# Two helices against a polymerase beta nucleotidyltransferase domain

The target is the polymerase beta nucleotidyltransferase domain-containing protein from Conservatibacter flavescens.

Target sequence: MMFGLTQRVIDKINTVFMAYPEVEKVIIYGSRAKGTFREGSDIDLAMIGEHLNENLRSRIYWQLDDLDTPYLFDLSLLSSITNEKLIADIKRDGQPFYIKNKENE

Starting binder: QKISEEERERLKEELAEELKKYKEMKEELRKIGIMAERNEGSEEAAALWAEYYKRSKEKKAFGLGLRALMAKVSQ

Co-folded model of the target and the binder:
Amino acid sequence: MMFGLTQRVIDKINTVFMAYPEVEKVIIYGSRAKGTFREGSDIDLAMIGEHLNENLRSRIYWQLDDLDTPYLFDLSLLSSITNEKLIADIKRDGQPFYIKNKENE
Amino acid sequence: QKISEEERERLKEELAEELKKYKEMKEELRKIGIMAERNEGSEEAAALWAEYYKRSKEKKAFGLGLRALMAKVSQ
Repeated sequence: MMFGLTQRVIDKINTVFMAYPEVEKVIIYGSRAKGTFREGSDIDLAMIGEHLNENLRSRIYWQLDDLDTPYLFDLSLLSSITNEKLIADIKRDGQPFYIKNKENE
Repeated sequence: QKISEEERERLKEELAEELKKYKEMKEELRKIGIMAERNEGSEEAAALWAEYYKRSKEKKAFGLGLRALMAKVSQ
């Protein structure tokens, strides 16, 4: 259990990311990464990958949004973030959530 | 092949309204899910999860229409 999420929820989310080889790494940030989350806090994620683009971000977002979990997602491309405060927050508090691995079980 | 500027503005207004409705549906689902998790193991939680899945089906159907509308706006 990590970030106030059960392993079952984490596995559902990562199954979505595993379908997209362009997703090399995902960083969780915000309250769940800081440990300040509340029961219904959003899941804030930033994706890393050389071949990611807005079309892929949108497709992945909708698959996450269609999951049967009680959580709302905020999904960004790390390379596309220009908000200075958000960048600083991610650098300070961001933690690995998903790392691409073909041998991942 | 592009829609007119007038039609695009009309579709953007419709999209804004539909996005607001979709956001409201998601917030209601989140509230129901939080309550169900809070009461996990009880008959109340079972009833809340049943309501959650019913509404989730409606939300997913609405989302398909929303995506189609978004595509029209973008052409």

All structures and binding effects described here were computed by a prediction model, and none was measured at the bench.

## The Asp68–Tyr71 loop and Trp62

The binder with Tyr52→Trp/Arg67→Met/Met70→Leu is predicted to bind the target far less avidly than the starting design. All three positions lie on the binder's helix 2. Tyr52 had hydrogen-bonded to the backbone of target Thr69, Arg67 had packed on target Trp62 and paired with target Asp66, and Met70 had also packed on Trp62. The model gave no trustworthy placement for the mutant, so its new contacts cannot be read. Losing the positive charge opposite Asp66 may have contributed, but the three mutations cannot be separated. The starting design remained the working design.

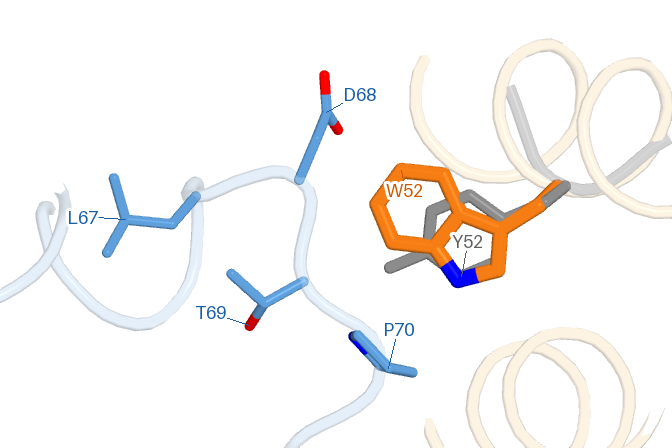
Tyr52→Trp laid onto the earlier design's pose, with the old side chain in gray, the new one in orange and target residues Leu67, Asp68, Thr69 and Pro70 in blue. Throughout, dashed lines are the polar contacts of just the one model drawn; some don't hold up in repeat predictions, and the text doesn't count them.

Relative to the working design, Arg30→Ser/Ile34→Phe is predicted to bind better. Both residues sit on helix 1. Arg30 had hydrogen-bonded to the backbone of target Gly40 and packed on target Leu72; Ser30 kept the Leu72 contact and hydrogen-bonded to the backbone of target Pro70 instead. Ile34 had touched target Glu39 and Gly40, and Phe34 reached Pro70 and Tyr71 as well. The larger aromatic side chain probably helped by covering more of this surface, although Lys26 of the binder lost its packing on Leu72. This mutant became the working design.

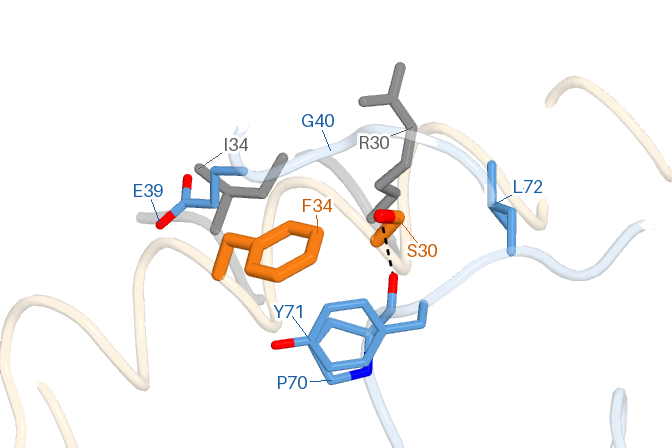
Ile34→Phe and Arg30→Ser, shown with target residues Glu39, Gly40, Pro70, Tyr71 and Leu72.

As far as binding the target goes, Lys20→Pro/Tyr22→His/Tyr52→Phe is predicted to be beneficial. Position 20, on helix 1, had no steady target contact before or after. On the same helix, Tyr22 had packed on Trp62 and Asp65 of the target and hydrogen-bonded to Asp65, while His22 kept only the Trp62 packing. On helix 2, Phe52 gave up the hydrogen bond to the backbone of Thr69 but packed on Asp68, Thr69 and Pro70, where Tyr52 had packed on Asp68 alone. Greater nonpolar contact at position 52 is a plausible source of the gain, since elsewhere the binder lost the Lys26 salt bridge with Asp65 and the Glu37 packing on Pro70. The triple mutant was carried forward.

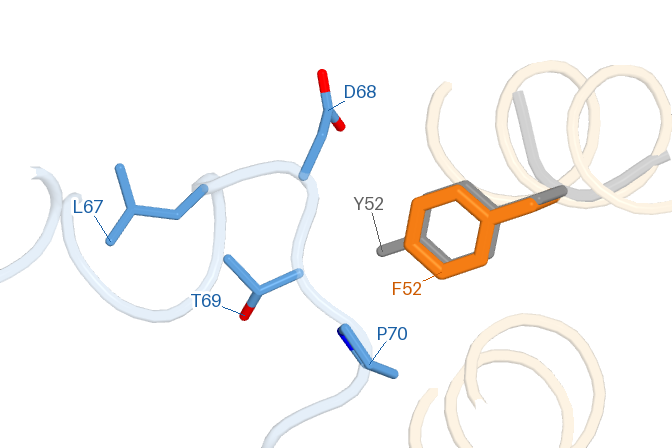
Tyr52→Phe beside target residues Leu67, Asp68, Thr69 and Pro70.

## The acidic patch and the Gly40–Pro70 surface

The effect of Ser56→Val/Lys59→Asp on binding, judged against the working design, is a large predicted reduction. Both positions are on helix 2. Ser56 had hydrogen-bonded to target Asp68, and Lys59 had formed a salt bridge with target Asp65 and a hydrogen bond to its backbone. No reliable pose emerged for the mutant. The likely problem is charge: aspartate at position 59 would face an acidic target residue, and valine cannot replace the serine's hydrogen bond. The working design stood.

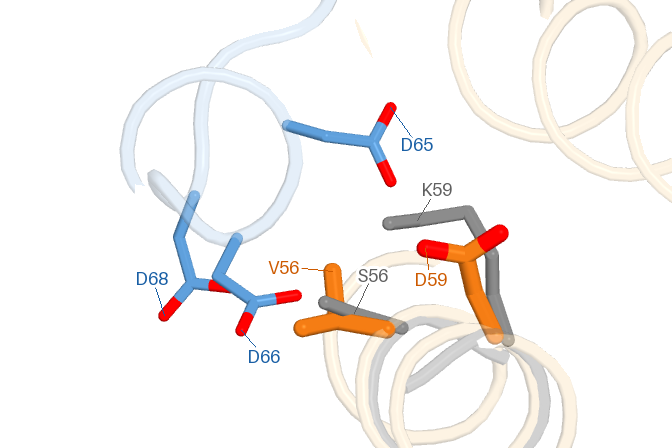
Lys59→Asp and Ser56→Val laid onto the earlier design's pose, near target residues Asp65, Asp66 and Asp68.

The binder with Phe34→Leu/Phe52→Leu/Tyr53→Trp/Arg67→Gln is predicted to bind the target far less avidly than the working design. Phe34, on helix 1, had covered Glu39, Gly40, Pro70 and Tyr71 of the target. On helix 2, Phe52 had packed on Asp68, Thr69 and Pro70, Tyr53 on Asp68, and Arg67 on Trp62. The mutant's placement was too uncertain to show what replaced these contacts. Swapping two aromatic rings for smaller leucines may have thinned the nonpolar contact, but with four mutations the blame stays shared. Nothing was carried forward.

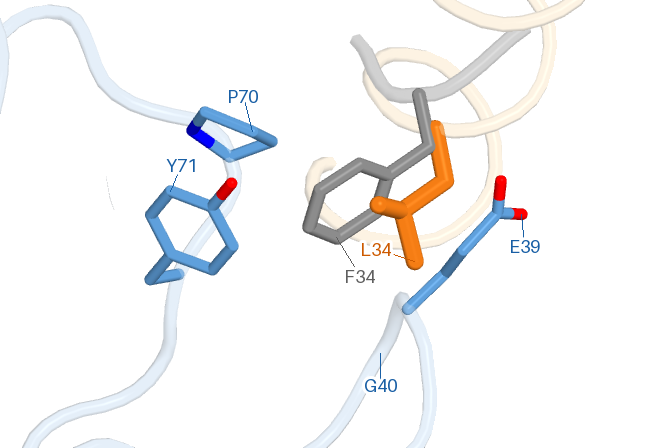
Phe34→Leu against target residues Glu39, Gly40, Pro70 and Tyr71.

Relative to the working design, Ser30→Ala/Phe34→Leu/Arg67→Gln is predicted to bind far worse. Here the pose was readable. On helix 1, Ala30 lost the hydrogen bond to the Pro70 backbone and the packing on Leu72, leaving only a faint contact with Pro70. Leu34 held Glu39, Gly40 and Pro70 but no longer touched Tyr71. On helix 2, Gln67 still packed on Trp62, while Phe52 lost its hold on Pro70. Lys26 regained a salt bridge with Asp65 and packing on Leu72, and Arg38 added packing on Glu39, yet these gains evidently did not compensate. The smaller side chains at 30 and 34 probably left the Pro70 region less well covered. The working design was kept.

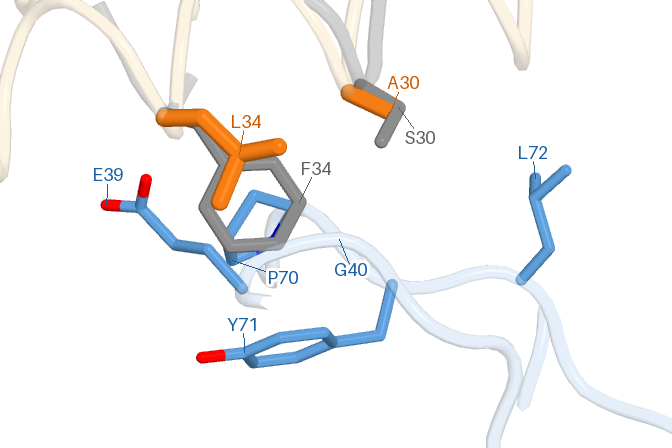
Phe34→Leu and Ser30→Ala with target residues Glu39, Gly40, Pro70, Tyr71 and Leu72.

As far as binding the target goes, Lys26→Arg/Ser30→Gly/Lys60→Tyr/Arg67→Met is predicted to be strongly detrimental. On helix 1, Lys26 had hydrogen-bonded to target Tyr61, and Ser30 had hydrogen-bonded to the backbone of Pro70 while packing on Leu72. On helix 2, Lys60 had paired with Asp68, packed on Asp66 and hydrogen-bonded to the Asp66 backbone, and Arg67 had packed on Trp62. The mutant had no dependable pose. Removing two positive charges near an acidic surface is a reasonable suspect, though not an isolated one. The mutant was set aside.

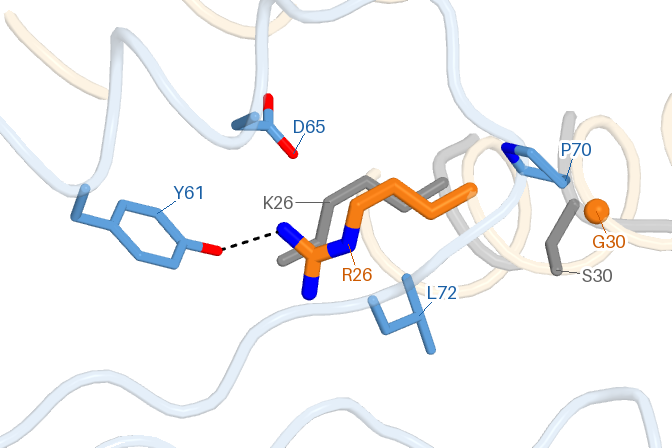
Lys26→Arg and Ser30→Gly near target residues Tyr61, Asp65, Pro70 and Leu72.

## Trp62 and the outer turns of the helices

The effect of Lys23→Arg/Leu66→Pro on binding, judged against the working design, is predicted to be neutral. Position 23, on helix 1, made no steady target contact with either side chain. Position 66, on helix 2, packed on Trp62 both as leucine and as proline. Around them, Leu19 of the binder gained packing on Trp62, His22 a hydrogen bond to Asp65, and Lys26 packing on Leu72, while Lys26 lost its hydrogen bond to Tyr61. The retained nonpolar contact with Trp62 fits the level result, although proline is usually a poor helix residue. With no gain, the working design was unchanged.

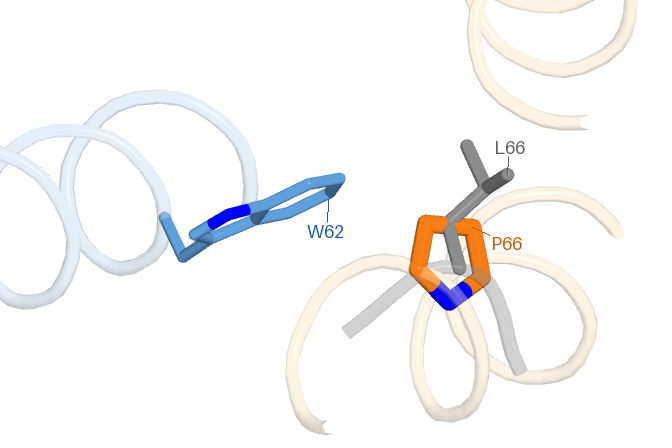
Leu66→Pro beside target residue Trp62.

The binder with Ser4→Thr/Met35→Ala/Glu37→Met/Gly63→Ser is predicted to bind the target more avidly than the working design. Position 4, in a loop, and position 35, on helix 1, had no steady target contact before or after. Also on helix 1, Glu37 had made only marginal contact with Pro70 and Tyr71, whereas Met37 packed firmly on Pro70. On helix 2, Ser63 turned a slight touch on Trp62 into packing, and His22 gained a hydrogen bond to Asp65. Replacing a charged side chain with a nonpolar one beside proline probably helped, but the four mutations were not tested apart. Together they entered the working design.

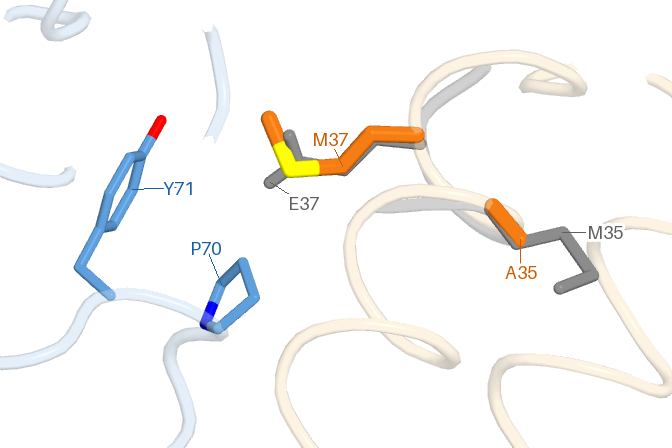
Glu37→Met and Met35→Ala, with target residues Pro70 and Tyr71.

Relative to the working design, Met37→Phe/Arg38→Phe/Tyr53→Phe/Lys60→Val is predicted to bind far worse. On helix 1, Met37 had packed on Pro70 and Arg38 had formed a salt bridge with target Glu39. On helix 2, Tyr53 had packed on Asp68, while Lys60 had paired with Asp68, packed on Asp66 and hydrogen-bonded to its backbone. The mutant could not be placed with confidence. It gave up two positive charges that had faced acidic target residues, which may explain much of the drop. The working design held.

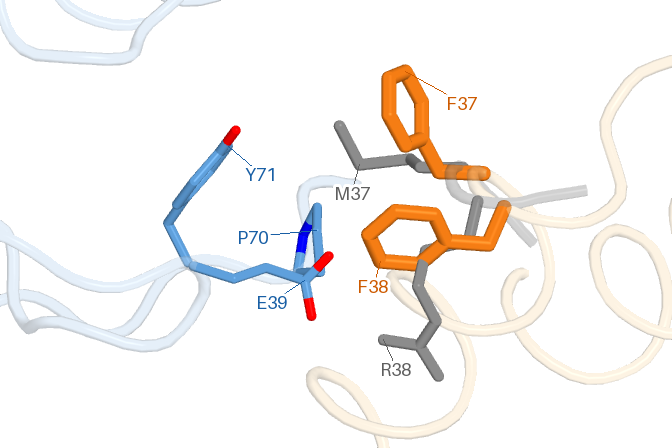
Met37→Phe and Arg38→Phe laid onto the earlier design's pose, with target residues Glu39, Pro70 and Tyr71.

As far as binding the target goes, Glu27→Leu/Glu58→Ile/Ser63→Gly is predicted to be neutral. Leu27, on helix 1, packed on Leu72, which Glu27 had not contacted. Position 58, on helix 2, stayed free of steady target contact, and Gly63 on the same helix kept only a trace of the serine's packing on Trp62. Lys26 gained hydrogen bonds to the backbones of Asp65 and Tyr71, and Arg67 a salt bridge with Asp66, while His22 lost its hydrogen bond to Asp65. Gains and losses may simply have offset one another. The mutant was not adopted.

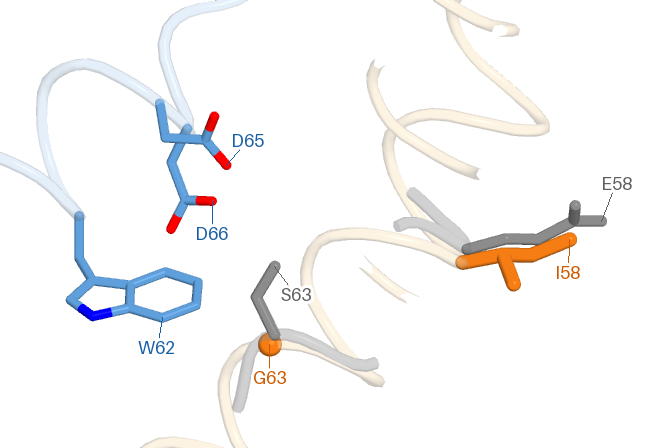
Ser63→Gly and Glu58→Ile, shown with target residues Trp62, Asp65 and Asp66.

## Helix 1 from position 26 to position 38

The effect of Lys26→His/Met70→Leu on binding, judged against the working design, is a predicted reduction. On helix 1, Lys26 had hydrogen-bonded to Tyr61 and packed on Leu72. His26 kept the Leu72 packing but exchanged the Tyr61 bond for hydrogen bonds to Asp65 and to the backbone of Tyr71. On helix 2, Leu70 packed on Trp62 just as Met70 had. The contact list looks no poorer, so it does not explain the loss. The working design stayed in place.

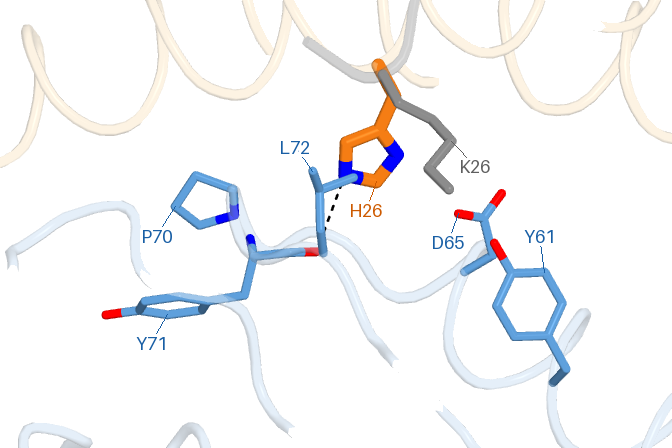
Lys26→His near target residues Tyr61, Asp65, Pro70, Tyr71 and Leu72.

The binder with Ser30→Leu/Ser63→Trp is predicted to bind the target far less avidly than the working design. Ser30, on helix 1, had hydrogen-bonded to the Pro70 backbone, and Ser63, on helix 2, had packed on Trp62. No pose for the mutant could be trusted. Both replacements are much bulkier than serine and may not fit in the space available, but which one mattered more is unknown. Neither was retained.

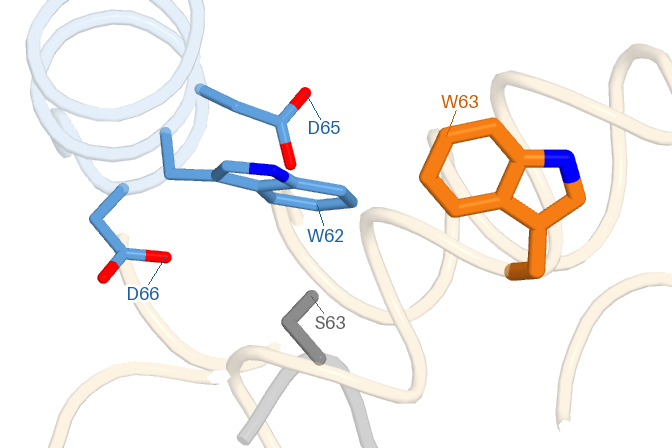
Ser63→Trp laid onto the earlier design's pose, beside target residues Trp62, Asp65 and Asp66.

Relative to the working design, Phe34→Trp/Arg38→Lys is predicted to bind far worse. Both positions are on helix 1. Trp34 still covered Glu39, Gly40 and Tyr71 but lost Pro70. Lys38 made no steady contact, so the salt bridge that Arg38 had formed with Glu39 disappeared, even though lysine carries the same charge. Losing that charge pairing is a likely part of the cost, alongside the poorer contact at position 34. The working design was left as it was.

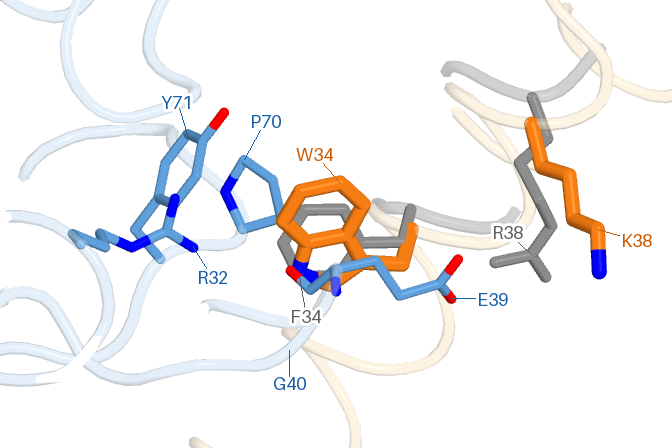
Phe34→Trp and Arg38→Lys around target residues Arg32, Glu39, Gly40, Pro70 and Tyr71.

## Helix 2 from position 52 to position 67

As far as binding the target goes, Phe52→Gln/Lys59→Arg is predicted to be strongly detrimental. Gln52 made no steady contact where Phe52 had packed on Asp68, Thr69 and Pro70. Arg59 kept the salt bridges with Asp65 and Asp66 but lost the hydrogen bond to the Asp65 backbone. Arg67 gained a salt bridge with Asp66, while His22 lost its bond to Asp65, Tyr53 its packing on Asp68, and Ser56 its hydrogen bond to Asp68. A polar glutamine probably suits the Thr69–Pro70 surface poorly. The working design persisted.

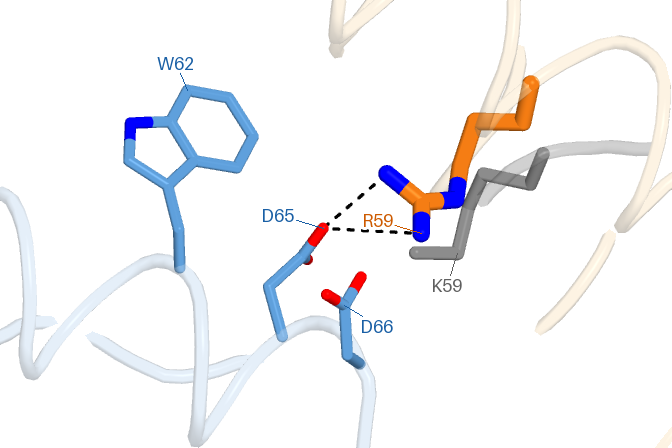
Lys59→Arg with target residues Trp62, Asp65 and Asp66.

The effect of His22→Ile/Phe34→Tyr/Tyr53→Phe/Lys59→Ile on binding, judged against the working design, is a predicted reduction. On helix 1, Ile22 kept the packing on Trp62 but not the hydrogen bond to Asp65, and Tyr34 preserved all of Phe34's packing while adding a hydrogen bond to target Arg32. On helix 2, Phe53 still packed on Asp68, but Ile59 lost every contact Lys59 had made with Asp65 and Asp66. Lys26 gained a hydrogen bond to the Asp65 backbone and Arg67 a salt bridge with Asp66, while Leu66 let go of Trp62. The uncharged side chain at 59 is the likeliest weak point, though not a proven one. The mutant was dropped.

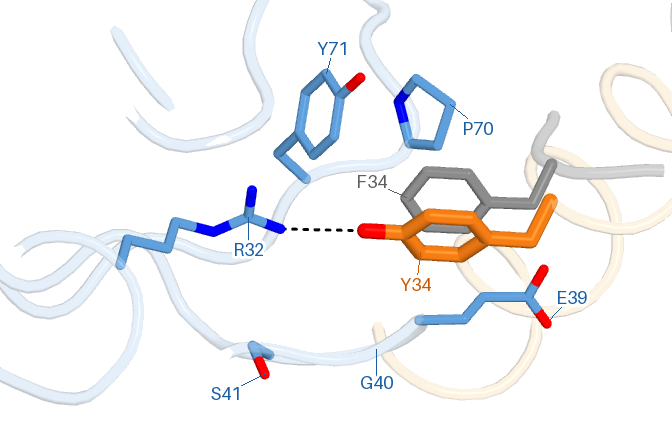
Phe34→Tyr near target residues Arg32, Glu39, Gly40, Ser41, Pro70 and Tyr71.

The binder with Met37→Arg/Phe52→Tyr is predicted to bind the target less avidly than the working design. On helix 1, Arg37 exchanged packing on Pro70 for a hydrogen bond to Tyr71. On helix 2, Tyr52 recovered the hydrogen bond to the Thr69 backbone but lost the packing on Asp68, Thr69 and Pro70. Both mutations traded nonpolar contact for a polar one, a poor exchange here if that contact drives the predicted binding. The working design remained.

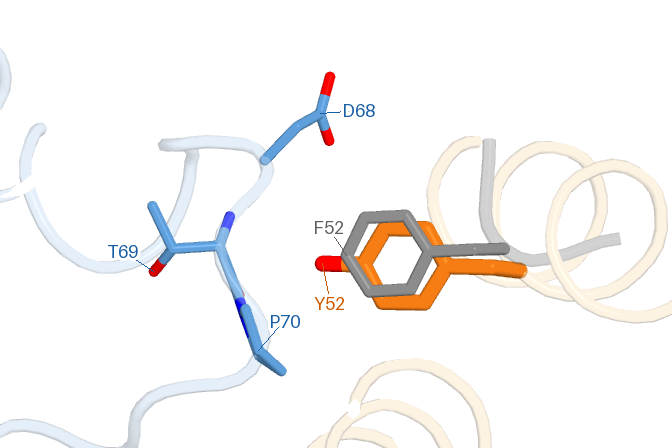
Phe52→Tyr beside target residues Asp68, Thr69 and Pro70.

Relative to the working design, Lys26→Ala/Phe52→Met/Leu66→Val/Arg67→Lys is predicted to bind about the same. On helix 1, Ala26 lost the hydrogen bond to Tyr61 and barely reached Leu72. On helix 2, Met52 kept Thr69 and Pro70 but not Asp68, Val66 still packed on Trp62, and Lys67 held Trp62 while adding a salt bridge with Asp66. That added charge pairing may have balanced the losses. With no predicted gain, the mutant was not taken up.

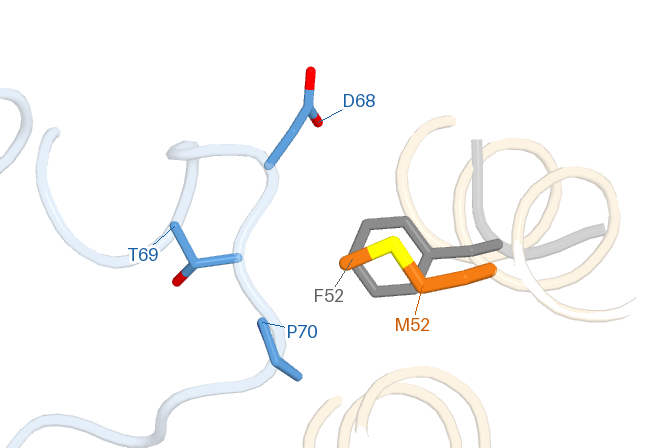
Phe52→Met with target residues Asp68, Thr69 and Pro70.

The best design overall was therefore the one that had gained Ser4→Thr/Met35→Ala/Glu37→Met/Gly63→Ser on top of the two earlier advances. It is predicted to bind far better than the starting binder, through a confidently modelled interface.

Best design: QKITEEERERLKEELAEELPKHKEMKEELSKIGFAAMRNEGSEEAAALWAEFYKRSKEKKAFSLGLRALMAKVSQ

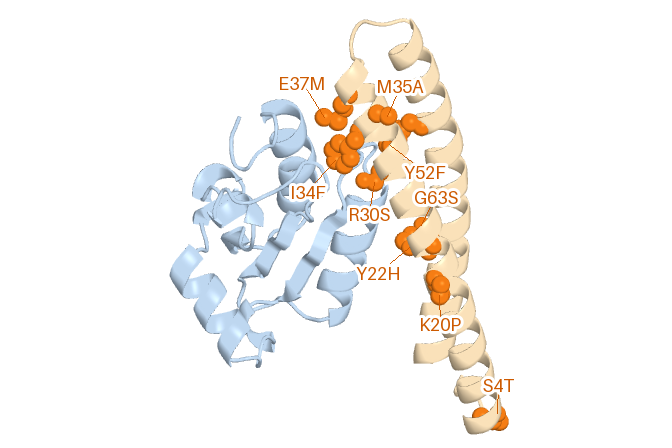
The whole final complex, with the target in pale blue, the binder in pale orange and the side chains that differ from the start as orange spheres.

## What this target wants from a binder

The predictions favor nonpolar contact along the target's Thr69–Tyr71 stretch, framed by positive charge. Position 34 is best served by phenylalanine: leucine, tryptophan and tyrosine all appeared in weaker mutants, though always with other mutations. At position 52, phenylalanine is favored and methionine seems tolerable, while tyrosine, tryptophan, leucine and glutamine came with losses. Methionine suits position 37 beside Pro70; arginine and phenylalanine there accompanied declines. Serine is the favored choice at position 30, where alanine, glycine and leucine all featured in much weaker mutants.

The acidic residues Glu39, Asp65, Asp66 and Asp68 call for matching positive charge. The predictions favor Arg38, Lys59 and Lys60, and every replacement tried at these positions came with a loss. Charge alone may not be enough, since neither lysine at 38 nor arginine at 59 appeared in a successful mutant. Ser56, which hydrogen-bonds to Asp68, also looks worth keeping, though its only replacement was tested alongside a charge reversal.

Trp62 accepts more variety. Leucine, proline and valine at position 66 all packed on it without a clear predicted penalty, and position 63 seems to tolerate serine or glycine, with tryptophan a risk. Lysine at position 67 looks as acceptable as arginine, whereas methionine and glutamine appeared only in much weaker mutants. Position 26 is less settled: alanine was tolerated in one combination, while histidine and arginine came with losses.

Above all, the predictions advise against placing negative charge opposite the aspartates, giving up nonpolar cover near Pro70 for a single polar contact, or putting bulk where a small serine already fits. Most mutations were tested in groups, so these preferences are best read as leads to be tested one at a time.